# An antibody Fv against bacterial dihydrofolate reductase

Target, a bacterial dihydrofolate reductase: MSEIKIIAAIDSKRGLAKAGKIPWNLPADRSYFRKHVEDGPVAMGWNTYVSNKYKPYGKGKNIIFTRQREKPDDVAISKDAIRFFSKLKEDIWVAGGGQVYKAALPYATHLYLTRVEGNFQCDVFFPEFEDKFKLAHKEKLKTENNTKYQFEIWERK

Starting Fv, heavy and light variable domains: VH: EVQLVESGPALVKPTQTLTLTCSFSGFSMSTKIFAASWIRQPPGKALEWLALIISSRRDQYITYSSSLKTRLTISKDTSKSQVVLTMTNMDPVDTATYYCARVRLLSSYGGFFFGLWGRGTLVTVSS VL: QPVLTQPPSASGTPGQRVTISCSGSSSNIGYNAVSWYQQVPGTAPKLLIYGNDKRPSGVPDRFSGSKSATSASLAISGLQSEDEADYYCAALADYDDIIFVFGGGTKLTVL

Here is the predicted structure of the unmutated complex.
Amino acid sequence: MSEIKIIAAIDSKRGLAKAGKIPWNLPADRSYFRKHVEDGPVAMGWNTYVSNKYKPYGKGKNIIFTRQREKPDDVAISKDAIRFFSKLKEDIWVAGGGQVYKAALPYATHLYLTRVEGNFQCDVFFPEFEDKFKLAHKEKLKTENNTKYQFEIWERK
Amino acid sequence: EVQLVESGPALVKPTQTLTLTCSFSGFSMSTKIFAASWIRQPPGKALEWLALIISSRRDQYITYSSSLKTRLTISKDTSKSQVVLTMTNMDPVDTATYYCARVRLLSSYGGFFFGLWGRGTLVTVSS
Amino acid sequence: QPVLTQPPSASGTPGQRVTISCSGSSSNIGYNAVSWYQQVPGTAPKLLIYGNDKRPSGVPDRFSGSKSATSASLAISGLQSEDEADYYCAALADYDDIIFVFGGGTKLTVL
């Protein structure tokens, strides 16, 4: 079975972003993300790709979900995230944004979640997940830049 | 075949604003993610990166050399297939050959590099 | 101050192997791929190596690149008189922004 691994940071209300930006500053979370997706492959939405300055994640294959016809030289394009995940036969990381997380969640085997304490008044949200997943691993609570956070790994029941 | 040609004045006076145009042929800016840079080289000296533009249909990302950012503006004109650099308050030390280059964006840790260069245009700043 | 440091000159005789270094830091070379450019006097620079060690079509296999955590190296084996040129390394200055830096350049003389 292919491992489909979602990686995301969410606030106390499952918030992902506010006005197109991540409202917290957690260098350790950015390093955690980079470390896990380094060898790829990684799937993401167009807005996530553009917000990362058109910079690919890691050393592996990047897949961008978009209906736009623009094509980077070495980045794969898919127009249908649900169909993509339903047919997938390889392991993959899923890096967002909100609509891609929603499309991937029914197929995801693992959730690598950074739980950011507090309500950052986000306007984009991670889907509800606790009815289909169980907590498998939780690291100690940490603080960086006056923000408390905790790394968790959830597995599909 | 993609080609790049720089154009602009060969001579400017101190304090004037320099405008350079890089004309592209052989691909469409409207249907591809596009990236370009300006680089200069004073006579007998090293290459110095000036500016980058990355653009798509809806979005742009622009960066500048930290030491020169207050004097530089880079822009794109998709209808003319051109990238334009403006540099204010020119000084004799800005005398250089100015190159435009196509930046390639490869995901496989290949990163960003200058895949194709124009021939360059010499700009002399003198009274 | 230059972010990437190259020796100002290098030399070799035909047939020999020459290496040109590019010293930086973990925040530029450590995180980011290095590219190398050849500039024959009077001409525009030309891409020689990208992605630390990859050759574009048309570049002879006697040119090779390598990278460590804080430095990169260009090697030229089987040195030829046509290799006499200036050589520049380039990389992004740090992880987060797309800001390029060049090395100071190395003038290679073929004796």

The site lay mostly on target loops, with an aromatic patch (W46, Y49, Y54) between a basic side (R34, K53, K55) and an acidic one (E70, D73, D74). In the starting design, heavy CDR-H1 and CDR-H2 covered the patch, CDR-H3 reached the aspartates, and light CDR-L3 faced the basic side. Numbering is sequential along each chain, not by an antibody scheme. All structures and binding outcomes here are predictions, with no experimental measurements behind them.

## The heavy-chain loops and CDR-L3

With heavy R57E + heavy S107R + light I98Y, computed binding went down from the starting design. Heavy R57 had made a backbone hydrogen bond to target E70, heavy S107 had met P56 and hydrogen-bonded to D74, and light I98 had grazed K53 and K55. A glutamate near E70 might be repelled, but the variant could not be placed reliably, leaving the cause open.

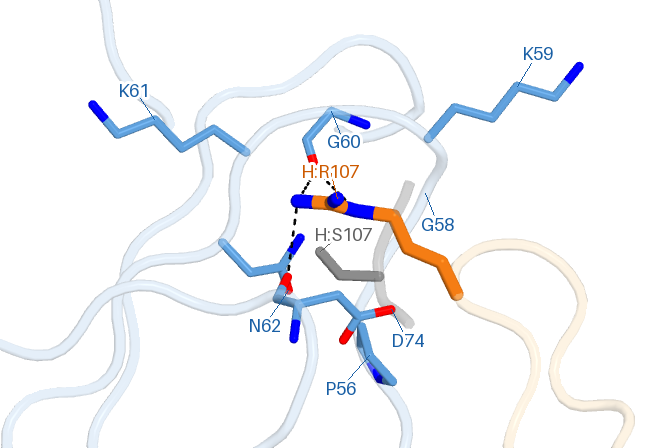
Heavy S107R near target P56, N62 and D74, with the old side chain gray, the new one orange and the target's residues blue. Only one of the repeated predictions is pictured each time, with dashes for its possible hydrogen bonds; a bond that most other predictions lack is treated as absent in the text.

Heavy I54L + heavy S56A also scored below the start. Both original residues had rested against target Y54, and the serine had also touched W46 and hydrogen-bonded to Y54. The edits shifted a branch point and removed a hydroxyl, but the pose was too uncertain to show which mattered.

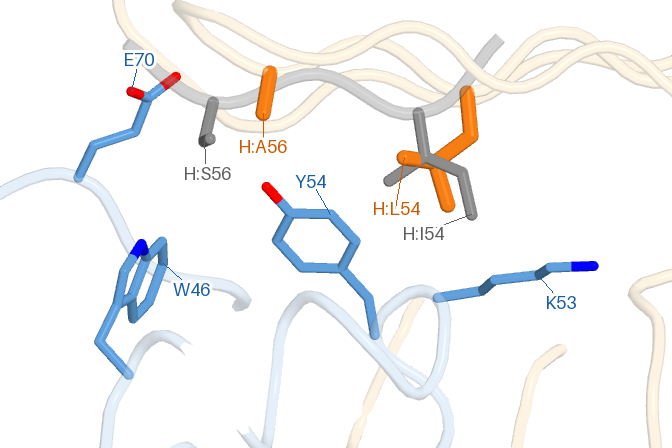
Heavy S56A + heavy I54L near target W46, K53, Y54 and E70.

## CDR-H3 along the target's loops

Heavy L105Q + heavy L106F raised predicted affinity, and this variant became the running best. Heavy L105 had only brushed target D73 and D74, whereas the glutamine hydrogen-bonded to Y49 and the Y54 backbone and lay against P56. Heavy F106 touched D74 more lightly than the leucine had. Heavy T31 and I33 gained backbone bonds to target K71, while heavy S107 and light D96 each gave up a hydrogen bond. The glutamine's amide, able to both donate and accept, seems the likelier contributor, though it was not tested alone.

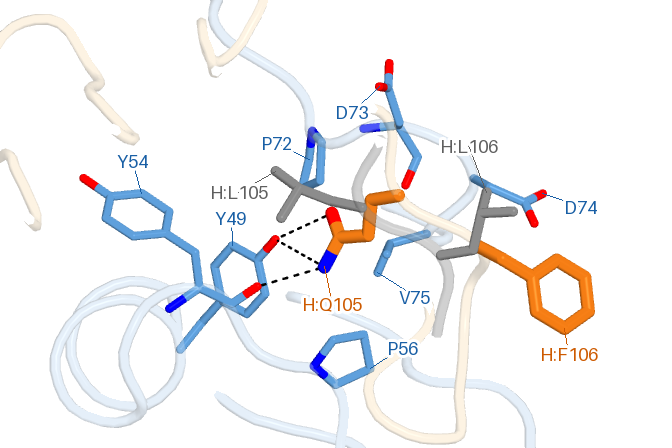
Heavy L105Q + heavy L106F among target Y49, Y54, P56, D73 and D74.

Computed binding held about level with heavy Y109Q + heavy F112D, so neither edit was kept. Heavy Y109 had leaned on target K59 and made a backbone bond with G58, but the glutamine hardly reached K59. Heavy position 112 traded ring packing on target Y54, K55 and P56 for a salt bridge with K55. Hydrogen bonds appeared elsewhere as those to target K71 vanished, so gains and losses may have cancelled.

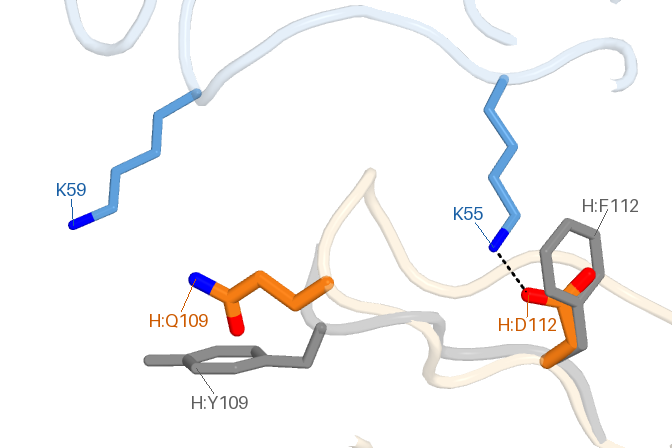
Heavy Y109Q + heavy F112D beside target K55 and K59, with the old binder laid onto the new pose.

Predicted affinity was lower for heavy Q105L + heavy F112E, which was set aside. The glutamate formed a salt bridge with target K55 in place of the ring's broader packing. The restored leucine could not keep the glutamine's hydrogen bonds to target Y49 and Y54, and heavy I33 lost its hold on K71. Since an acid at heavy 112 had been tolerated in the previous variant, suspicion falls mainly on the missing amide.

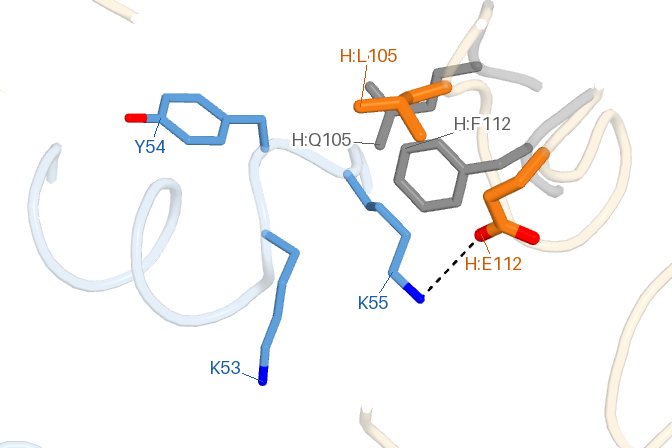
Heavy Q105L + heavy F112E beside target K53, Y54 and K55, with the old binder laid onto the new pose.

Heavy V103I + heavy S107Q scored above the running best and replaced it. Heavy position 103 just skimmed target D73 with either side chain. Heavy Q107 retained backbone bonding and packing with target D74 and extended to V75, while heavy S56 gained a backbone bond to Y54. A longer, neutral polar side chain plausibly covered this loop more fully, although the isoleucine may have helped indirectly.

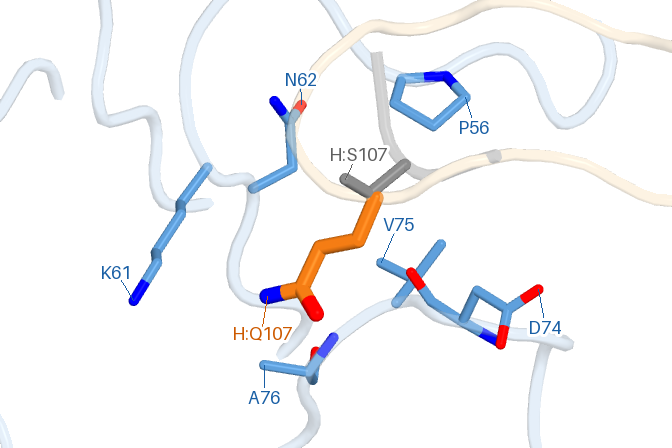
Heavy S107Q near target P56, N62, D74 and V75.

## CDR-H2 and target Y54

Computed binding fell sharply with heavy S56M + heavy Y61K. Heavy S56 had sat against target W46 and Y54, hydrogen-bonding to the latter, and heavy Y61 had covered K53 and Y54. No dependable pose emerged. Methionine may have been too bulky for the serine's place, and lysine would have brought positive charge close to target K53.

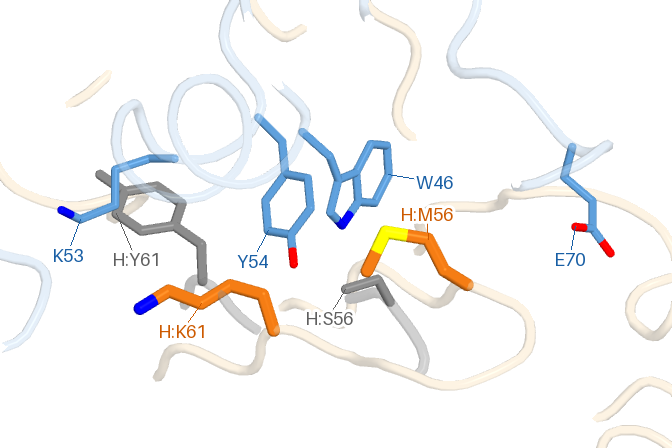
Heavy S56M + heavy Y61K near target W46, K53 and Y54.

Heavy I54L + heavy Y61L + light Y95R likewise scored far below the running best. The leucines reached the same target residues as their predecessors. The arginine kept the tyrosine's backbone bond to target K55 but put a positive charge beside R34. Heavy S56 lost its backbone bond to target Y54, and some CDR-H3 packing disappeared. Repulsion is a plausible cost, though the leucines may share responsibility.

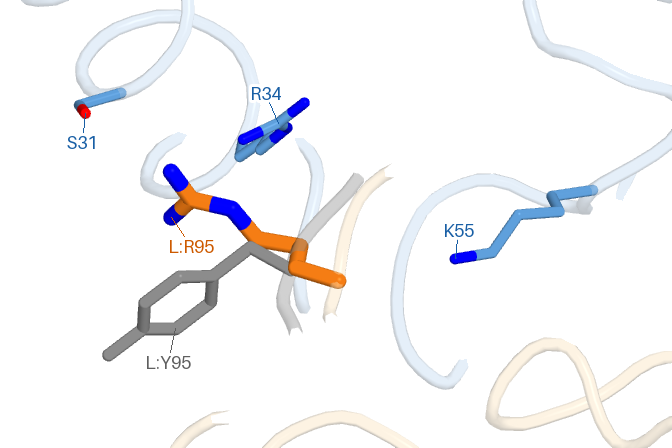
Light Y95R beside target S31, R34 and K55.

Heavy K32R + heavy S56G left predicted affinity essentially unchanged and was not carried forward. The arginine formed a salt bridge with target D73, which the lysine had only approached. Glycine kept the backbone bond to target Y54 but surrendered the serine's packing and side-chain hydrogen bond. The salt bridge and new light-chain contacts with target K55 may have offset that loss.

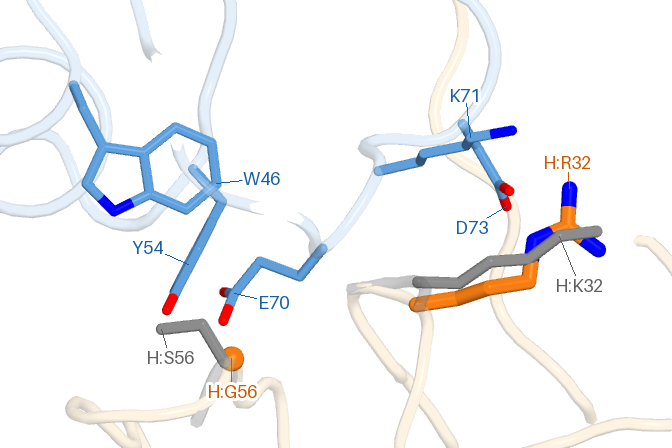
Heavy S56G + heavy K32R near target W46, Y54, E70, K71 and D73.

## The charged flanks

With heavy K32N + heavy F106R + light D96E, computed binding went up, giving a new running best. Heavy N32 remained peripheral, like the lysine. Where heavy F106 had scarcely met target D74, arginine packed against it and formed a salt bridge with D73, although heavy R102 lost its own bridge to D73. The longer light E96 paired with target R30 instead of R34 and made a backbone bond to K53. Heavy Q105 and Q107 also gained hydrogen bonds to the target aspartates. Matching charges on both flanks is a reasonable explanation, but no single edit can take the credit.

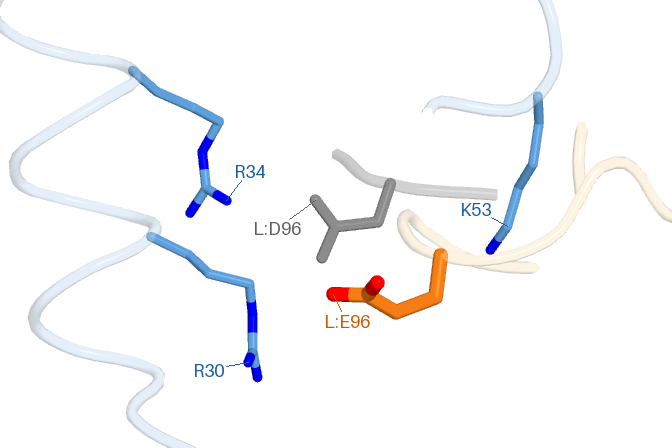
Light D96E near target R30, R34 and K53.

## The aromatic patch and neighbouring loops

Heavy I33L + heavy Y61S scored below this running best. Heavy I33 had spanned target W46, Y49, Y54 and P72 and made a backbone bond with K71, whereas leucine kept only Y54 and P72. Heavy S61 still reached target K53 and Y54, without a ring to cover them. Several CDR-H3 contacts also disappeared. Isoleucine's branching may fit the patch better, though the serine confounds the comparison.

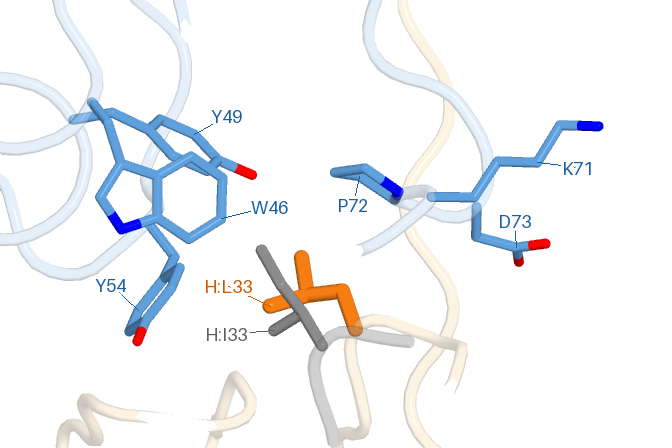
Heavy I33L near target W46, Y49, Y54, K71 and P72.

Predicted affinity was much lower with heavy I33K + heavy D59G + light Y95D, and the model found no convincing placement. Heavy D59 had touched target V50 and made a backbone bond to Y54, while light Y95 had packed on and hydrogen-bonded to R34. Replacing heavy I33 with a charge at the aromatic patch could be costly, as could a flexible glycine or the loss of the tyrosine ring.

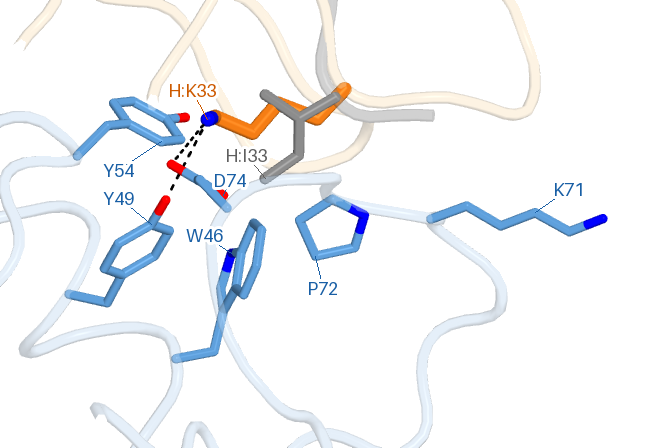
Heavy I33K near target W46, Y49, Y54 and P72.

Heavy T31R + heavy S56Q brought another large drop in computed binding, again without a trustworthy pose. Heavy T31 had bonded to target K71 through backbone alone. Glutamine, like methionine earlier, may have crowded the serine's place against target W46 and Y54, but an effect of the arginine cannot be excluded.

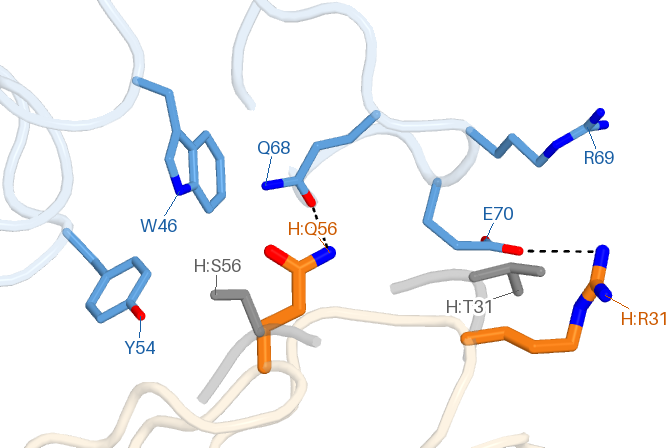
Heavy S56Q + heavy T31R near target W46, Y54, R69 and E70.

For heavy R106F + heavy Q107A, predicted affinity was lower. Phenylalanine gave up the salt bridge with target D73. Alanine kept a backbone bond to target D74 but lost the glutamine's packing on P56, D74 and V75 and its bonds to the N62 and D74 backbones. The result suggests that these long polar side chains were useful, at least as a pair.

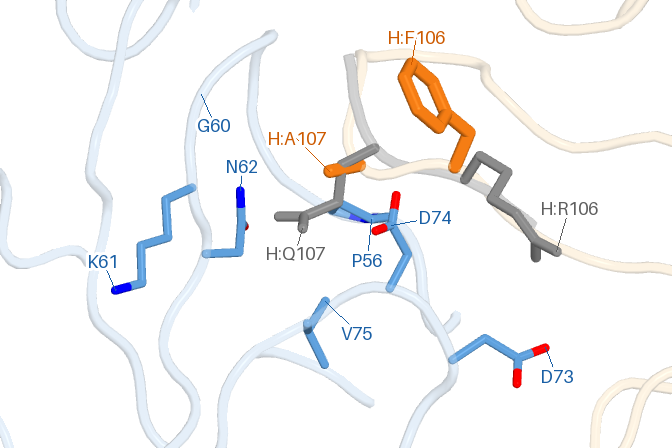
Heavy Q107A + heavy R106F near target P56, N62, D73, D74 and V75.

Heavy I54L + heavy Y61V scored far below the running best. Leucine still met target Y54, and valine still met K53 and Y54. Nearby, heavy I33 lost its packing on target Y49 and heavy S56 its packing on Y54. These modest contact changes do not fully explain so large a drop.

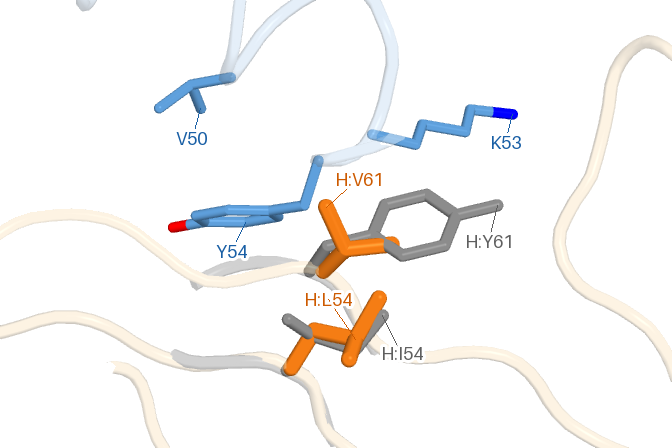
Heavy Y61V + heavy I54L beside target V50, K53 and Y54.

## The whole interface

The overall best design carried heavy K32N + V103I + L105Q + L106R + S107Q and light D96E. It scored far above the start in predicted binding, with a moderately confident interface.

Final sequence: VH: EVQLVESGPALVKPTQTLTLTCSFSGFSMSTNIFAASWIRQPPGKALEWLALIISSRRDQYITYSSSLKTRLTISKDTSKSQVVLTMTNMDPVDTATYYCARIRQRQSYGGFFFGLWGRGTLVTVSS VL: QPVLTQPPSASGTPGQRVTISCSGSSSNIGYNAVSWYQQVPGTAPKLLIYGNDKRPSGVPDRFSGSKSATSASLAISGLQSEDEADYYCAALADYEDIIFVFGGGTKLTVL

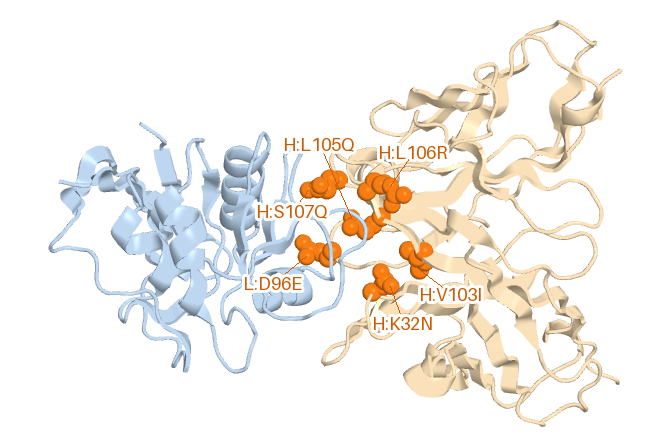
The final complex, with the target pale blue, the binder pale orange and side chains that differ from the start as orange spheres.

The predictions favor a close fit over target W46, Y49 and Y54, with branched hydrophobic isoleucines at heavy 33 and 54, a small residue at heavy 56 (serine, or glycine in one pairing) and tyrosine at heavy 61. Every variant that replaced heavy I33, I54 or Y61 scored lower, though always with accompanying edits.

Along target P56 and D73 to V75, they favor long polar side chains: arginines at heavy 104 and 106 for salt bridges, and glutamines at heavy 105 and 107 for hydrogen bonds and packing. On the basic flank, they favor acidic light E96 and D97 facing target R30 and K53, with light Y95 against R34.

The changes to avoid, by these predictions, are bulk at heavy 56, charge at heavy 33 or light 95, and nonpolar replacements for the CDR-H3 glutamines. Salt bridges that came at the expense of packing, as at heavy 112, brought no computed gain.